Side-chain replacements in a minibinder for a Pseudomonas single-stranded DNA-binding protein

The surface covered by the binder is made mostly of beta strands and their adjoining loops, where aromatic and aliphatic side chains lie among lysines and arginines. It belongs to a single-stranded DNA-binding protein from an unclassified Pseudomonas, and the binder is a helical protein of 94 residues. All structures and binding outcomes here are computed, and none has been measured.

Target sequence: MQTRPLKIVFEIHDTKIHERSGISAQQKPWKIREQDAWVTIGEAPYPQRTRVHLQEGQPAYAAGKYQLVEDSFFIGKFESFMVSPRLEPLAIGKPQAVAS

Starting binder: GPGGISEESRRAITEAFGNLEDIALDYIEAVVNNSPRLKELSEALVRAFLEFVKAIARAHGVDAEALKERFKRTPYYDVLDFIYEIYDLAMRAQ

Folding the sequences together gives this model.
């Protein structure tokens, strides 16, 4: 066992979208759409609650298990390395070996 | 203390906040939508925040560096709540 992939698993249990919206002082309407998720990092014994944000036009994530895609990571304010989880369904296994 | 902050100071803080809020929303949208404007907006956000803190510091004598460090560690999804909290405190301090 010479390498270890990242073990970060997100679980979606509820497809409810939470919306926050308003109008800025500059009269700009805004809307933020998010879902509750539960993330297990590495060998942690219990998942932790977090929120994942939906891109414009993105439908809710269905219930299930997910992994991060590379687009989750970005350089933000003050040149900080940051994460905004973007999820794809967890790969549930590799193609099974050919018998014989 | 008595007298609070001047009307000029209140107006300056509010104007800097409005600009900051607008850029913060653009930044959050850029993060959420993976926009190519992310670098531009992250830099604009930092500048707008520093102008906002400068306006507050002129009125209240706050520790600008402490606010900057807190903002630096604030994830994108908490930016709006953070700046609203700071604005509310600055405007209620009499």
């Amino acid at each position: 066992m010479q390498t270890r992939p990242l073990k970060i698993v997100f679980e979606i249990h509820d497809t409810k979208i939470h919306e926050r919206s308003g109008i800025s002082a500059q009269q700009k309407p805004w809307k933020i759409r998010e879902q509750d998720a539960w993330v297990t990092i590495g060998e942690a014994p219990y998942p932790q609650r977090t929120r994942v944000h939906l891109q414009e036009g993105q439908p809710a994530y269905a219930a299930g298990k997910y992994q991060l895609v590379e687009d989750s990571f970005f350089i933000g304010k003050f040149e900080s390395f940051m994460v905004s989880p973007r999820l794809e369904p967890l790969a549930i296994g590799k193609p099974q070996a050919v018998a014989s | 203390g008595p007298g609070g902050i001047s009307e000029e100071s209140r107006r300056a803080i509010t104007e800097a906040f409005g600009n900051l809020e607008d850029i913060a929303l653009d930044y959050i949208e850029a993060v959420v939508n993976n926009s190519p404007r992310l670098k531009e907006l992250s830099e604009a956000l930092v500048r707008a925040f520093l102008e906002f803190v400068k306006a507050i510091a002129r009125a209240h004598g706050v520790d600008a560096e402490a606010l900057k460090e807190r903002f630096k560690r604030t994830p994108y999804y908490d930016v709006l709540d953070f700046i609203y909290e700071i604005y509310d405190l600055a405007m209620r301090a009499q």

Each variant is compared with the parent, the best design up to that point. Replacements are always in the binder.

Problem 1. How does N33→H affect the predicted favourability of binding? Solution. It goes down. In the parent, N33 of helix 1 hydrogen-bonds to the backbone of target E56, in a loop. Histidine rests against target Q55 instead, and binder Y77 loses contact with target H53. The small amide probably suits this backbone site better than a ring does.

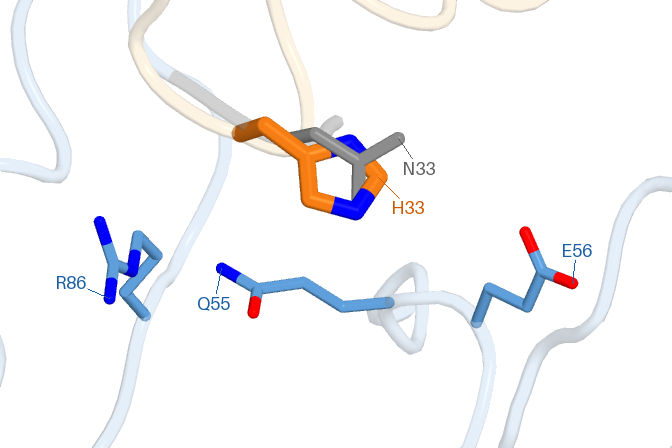
N33→H near target Q55, E56 and R86, with the old side chain gray, the new one orange and target residues blue. Only one of the repeated predictions is pictured each time, with dashes for its possible hydrogen bonds; the text counts only contacts that most of the models share.

Problem 2. If N33→K is introduced, does predicted binding go down? Solution. Yes, it drops sharply. The modelled binding geometry becomes too uncertain to show what takes the place of the hydrogen bond to target E56. Lysine might seem a good partner for a glutamate, but asparagine binds the backbone of that residue, a role that a long, charged chain may fill poorly.

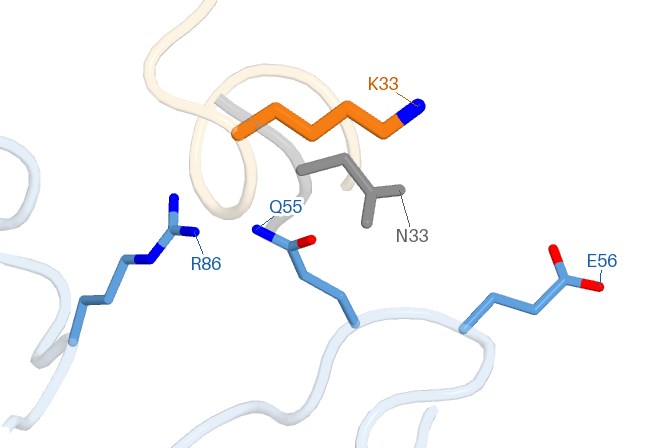
N33→K with target Q55, E56 and R86.

Problem 3. Suppose E29→M is made. What happens to predicted binding? Solution. It increases. E29, in helix 1, holds a negative charge close to target E56. Methionine is neutral and only grazes target K31 and I32, while binder D22 gains a salt bridge to target K28. With so little new packing, relief of charge repulsion is the likeliest explanation. This variant becomes the parent.

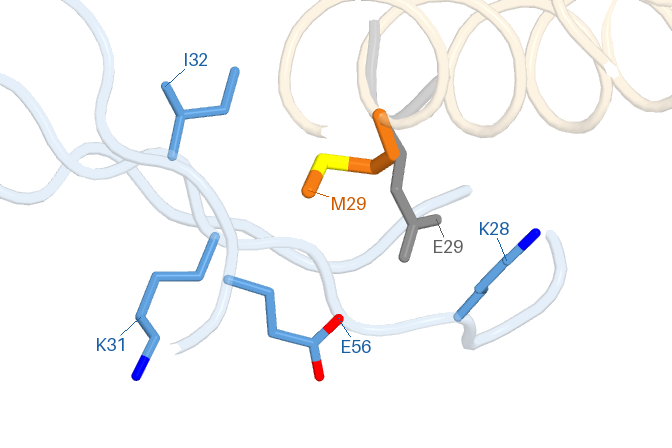
E29→M with target K28, K31, I32 and E56.

Problem 4. Is V32→I a replacement to regret? Solution. No, it improves predicted binding. Binder V32, in helix 1, contributes a backbone hydrogen bond to target R86. Isoleucine keeps that bond and also packs against target I32 and H53, both in strands. Its extra carbon appears to reach a surface that valine falls short of. The parent now carries E29→M/V32→I.

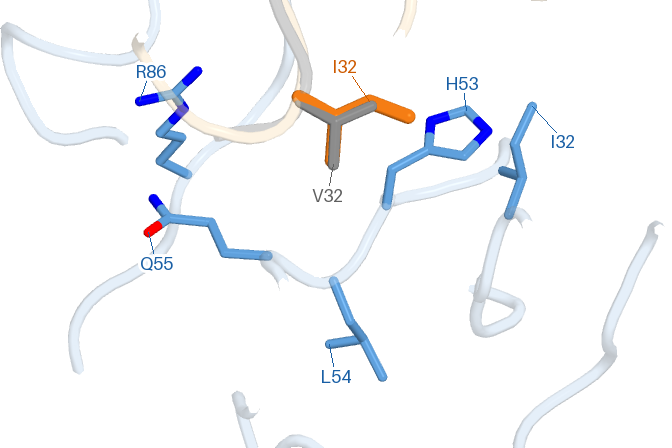
V32→I with target I32, H53, L54, Q55 and R86.

Problem 5. What does I5→L do to predicted binding? Solution. Nothing notable. Position 5 lies in the loop at the binder's N-terminus, where neither residue makes lasting contact with the target. Exchanging these isomers leaves the interface as it is, and the parent stays.

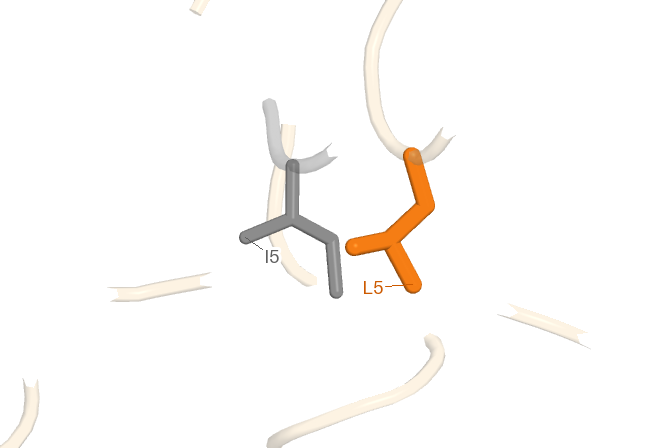
I5→L, with no target residue close enough to draw.

Problem 6. How is the computed favourability of binding affected by L80→Y? Solution. It is essentially unaffected. Leucine in helix 4 lies against target W30, and so does tyrosine. Either side chain seems to cover the tryptophan adequately, and the ring and hydroxyl add no new partner. L80 is retained.

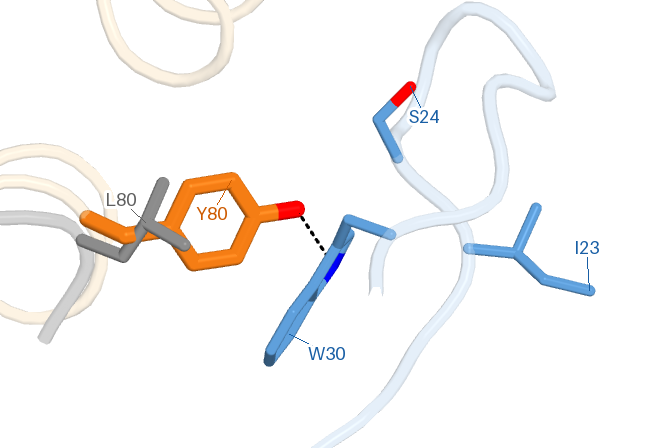
L80→Y with target I23, S24 and W30.

Problem 7. With S42→G, does predicted binding fall? Solution. No, it holds steady. S42 in helix 2 sits against target G76, whereas glycine only brushes target K77. Binder Y27 also loses its packing with target G76, and binder L45 its packing with target K77. These contacts apparently contribute little by themselves. With no gain, the parent keeps its serine.

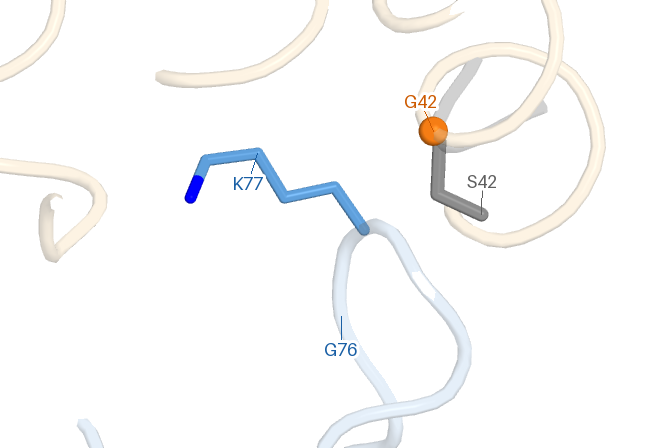
S42→G with target G76 and K77.

Problem 8. Take Y27→F. What happens to modelled binding? Solution. It decreases. Y27, in helix 1, packs against target G76 and hydrogen-bonds to the backbone of target K77. Phenylalanine lacks the hydroxyl and keeps no stable target contact, and binder L45 comes away from K77 too. Variant 7 loses the same packing without penalty, which points to the missing hydrogen bond as the cause.

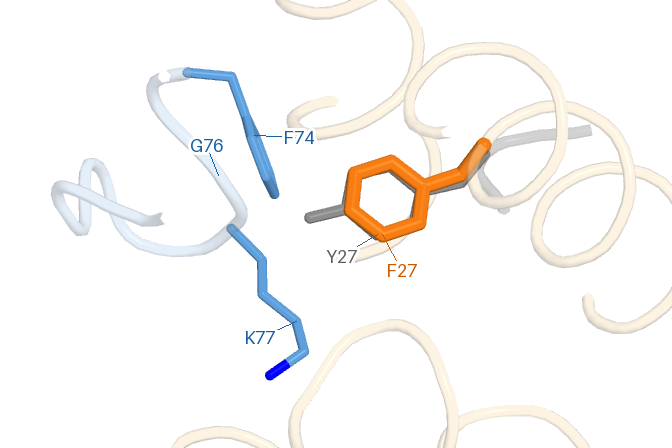
Y27→F with target F74, G76 and K77.

Problem 9. Would F71→M be a regrettable choice? Solution. Not really; predicted binding is about the same. F71 in helix 3 packs against target K77 and F78, and its backbone hydrogen-bonds to K77. Methionine preserves all of this, suggesting that a sizeable nonpolar side chain suffices without being aromatic. F71 remains in the parent.

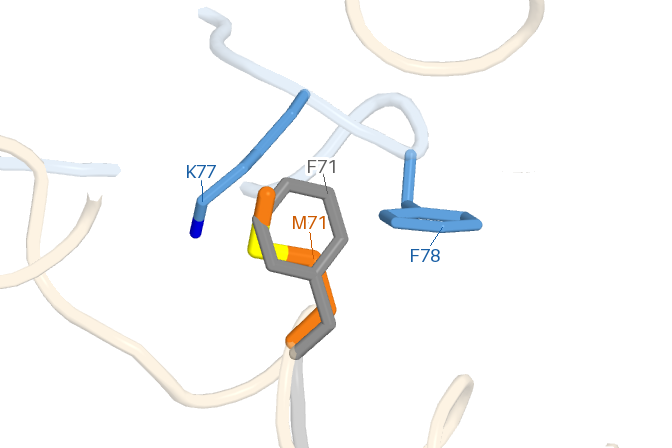
F71→M with target K77 and F78.

Problem 10. What does L25→F do to predicted binding? Solution. It weakens it. L25, in helix 1, rests on target W30. Phenylalanine touches both W30 and target K28, and binder I28 gains contact with target I32. However, binder D22 loses its salt bridge to K28, and binder I32 no longer packs against target I32. The bulky ring may shift the helix enough to disturb the fit around position 32.

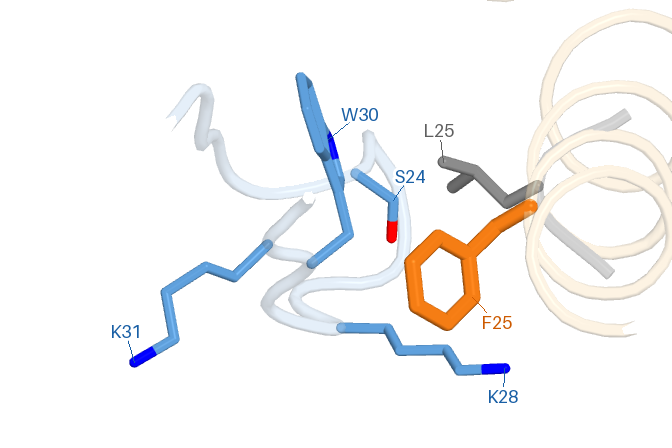
L25→F with target S24, K28, W30 and K31.

Problem 11. How does the predicted favourability of binding respond to K72→E? Solution. It hardly moves. Both residues, in helix 3, lie against target F78 and make a backbone hydrogen bond to target K77. Neither interaction needs a particular charge, which probably explains why reversal is tolerated even beside a target lysine. The parent is unchanged.

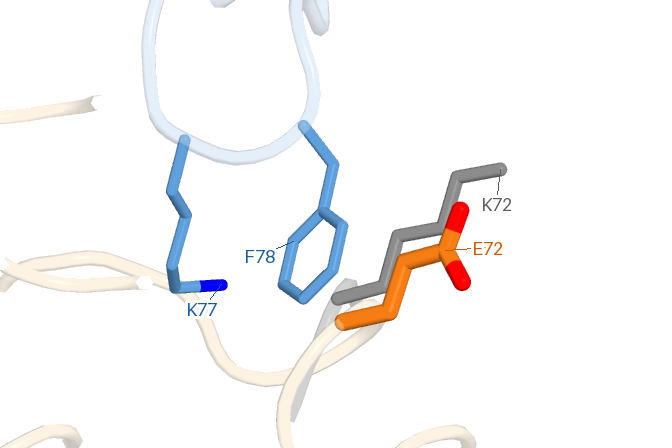
K72→E with target K77 and F78.

Problem 12. If I32→L is introduced, does computed binding go down? Solution. Yes, it drops. Leucine keeps the backbone hydrogen bond to target R86 but gives up the packing against target I32 and H53, and binder Y76 also loses its packing with H53. Taken with variant 4, this suggests that the site needs both the length of isoleucine and its branch near the backbone.

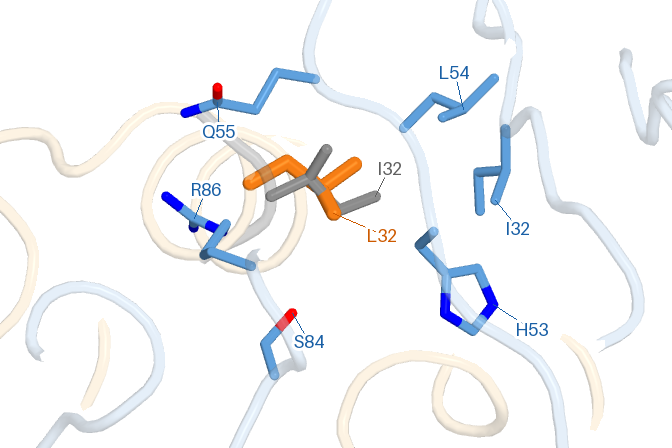
I32→L with target I32, H53, L54, Q55, S84 and R86.

Problem 13. Suppose G4→L is made. What becomes of predicted binding? Solution. It stays put. Neither residue in this N-terminal loop position engages the target steadily. The backbone hydrogen bond from binder V31 to target R86 disappears, for no evident reason and at no clear cost. The replacement is not carried forward.

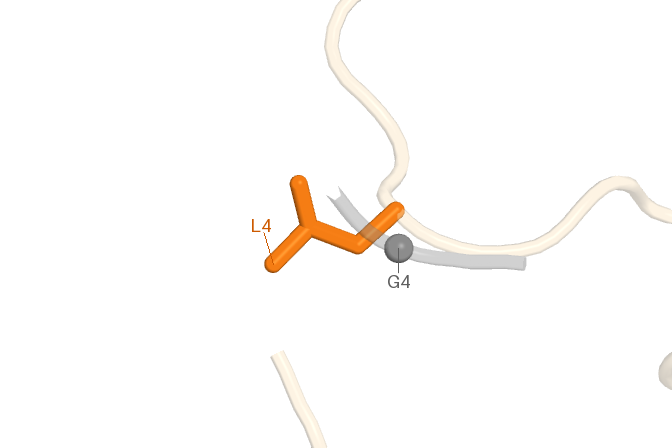
G4→L, with no target residue close enough to draw.

Problem 14. Is V31→Q a replacement to regret? Solution. Probably; predicted binding gets much worse. Like valine, glutamine in helix 1 contacts target F74 and makes a backbone hydrogen bond to target R86. Binder N34 gains a hydrogen bond to R86 and binder I28 reaches target I32, while binder Y27 and L45 lose the same packing as in variant 7. These shifts do not account for so large a fall. One possibility is that burying a polar amide against F74 is costly.

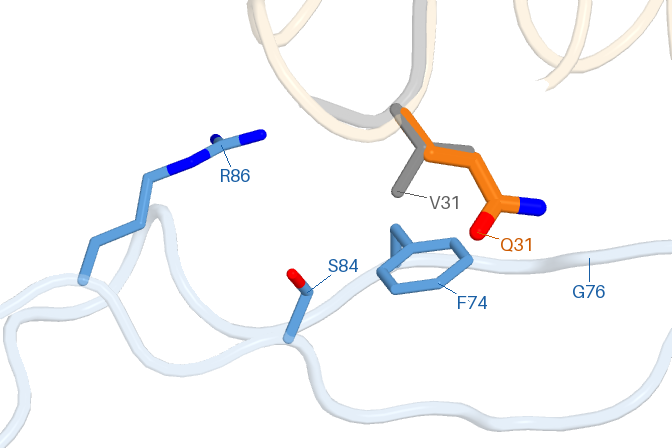
V31→Q with target F74, G76, S84 and R86.

Problem 15. What does F71→K do to modelled binding? Solution. It weakens it greatly. Lysine retains none of the contacts that F71 makes with target K77 and F78. Binder Y27 loses both its packing and its hydrogen bond, and binder L45 leaves K77. A new salt bridge from binder D78 to target R51, and packing of binder I28 on target I32, do not compensate. Since methionine is tolerated, the likely trouble is a positive charge in a nonpolar site beside K77.

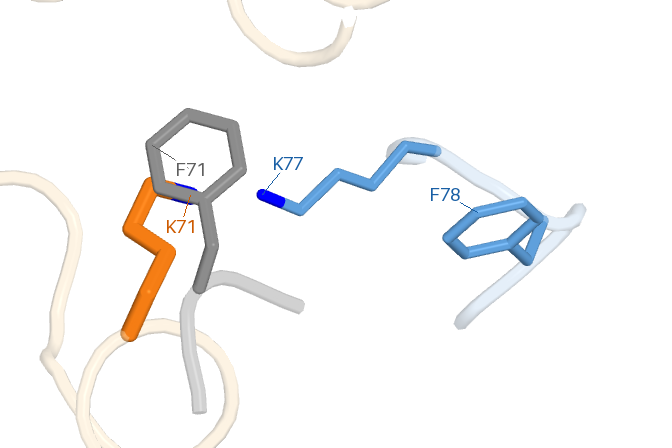
F71→K with target K77 and F78.

Problem 16. How is the predicted favourability of binding affected by V79→W? Solution. It goes down steeply. V79 in helix 4 only skims target K77, and tryptophan packs against it. In exchange, binder Y27 loses its contact with target G76 and its hydrogen bond to the K77 backbone, and binder K68 parts from target F78. The large indole seems to crowd this stretch of the target out of position.

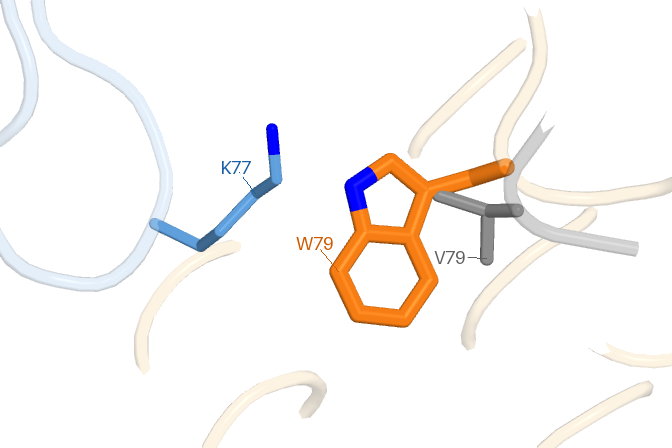
V79→W with target K77.

Problem 17. With L25→I, does predicted binding fall? Solution. No, it goes up. Isoleucine keeps the contact with target W30 and adds target K28. Binder D22 trades its salt bridge to K28 for packing against that residue and a hydrogen bond to target S24, and binder I28 meets target I32. Phenylalanine also reaches K28 and brings in I28, so the difference may be that compact isoleucine leaves the packing of binder I32 intact and permits the bond to S24. This replacement is kept.

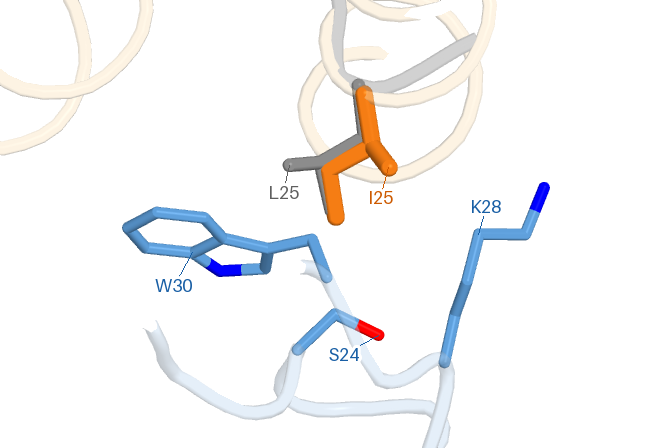
L25→I with target S24, K28 and W30.

The best design carries L25→I/E29→M/V32→I, all in helix 1. It is predicted to bind far better than the starting binder, and its interface is modelled with confidence.

Final binder: GPGGISEESRRAITEAFGNLEDIAIDYIMAVINNSPRLKELSEALVRAFLEFVKAIARAHGVDAEALKERFKRTPYYDVLDFIYEIYDLAMRAQ

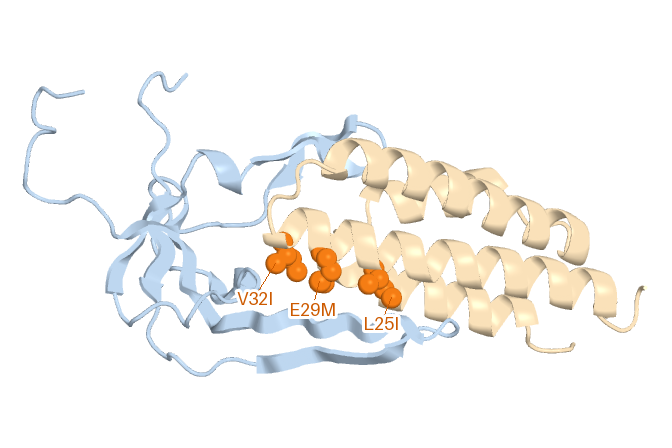
The final complex, with the target pale blue, the binder pale orange and the side chains that differ from the start shown as orange spheres.

Against this target, the predictions favor closely fitting nonpolar side chains along helix 1. Isoleucine is preferred at binder position 25, against target K28 and W30, and at position 32, against target I32 and H53. Methionine at 29 removes a negative charge near target E56 and, in the final design, packs against target I32. Valine at 31 suits target F74.

The predictions also favor keeping two hydrogen bonds to the target's backbone, from binder Y27 to K77 and from binder N33 to E56. Position 71 calls for a nonpolar residue, phenylalanine or methionine, against target K77 and F78. Binder positions 4, 5, 42, 72 and 80 tolerate the replacements tried but gain nothing from them.

The choices to avoid, by the same predictions, are large rings at binder positions 25 and 79, phenylalanine at 27, glutamate at 29, glutamine at 31, leucine at 32, histidine or lysine at 33, and lysine at 71.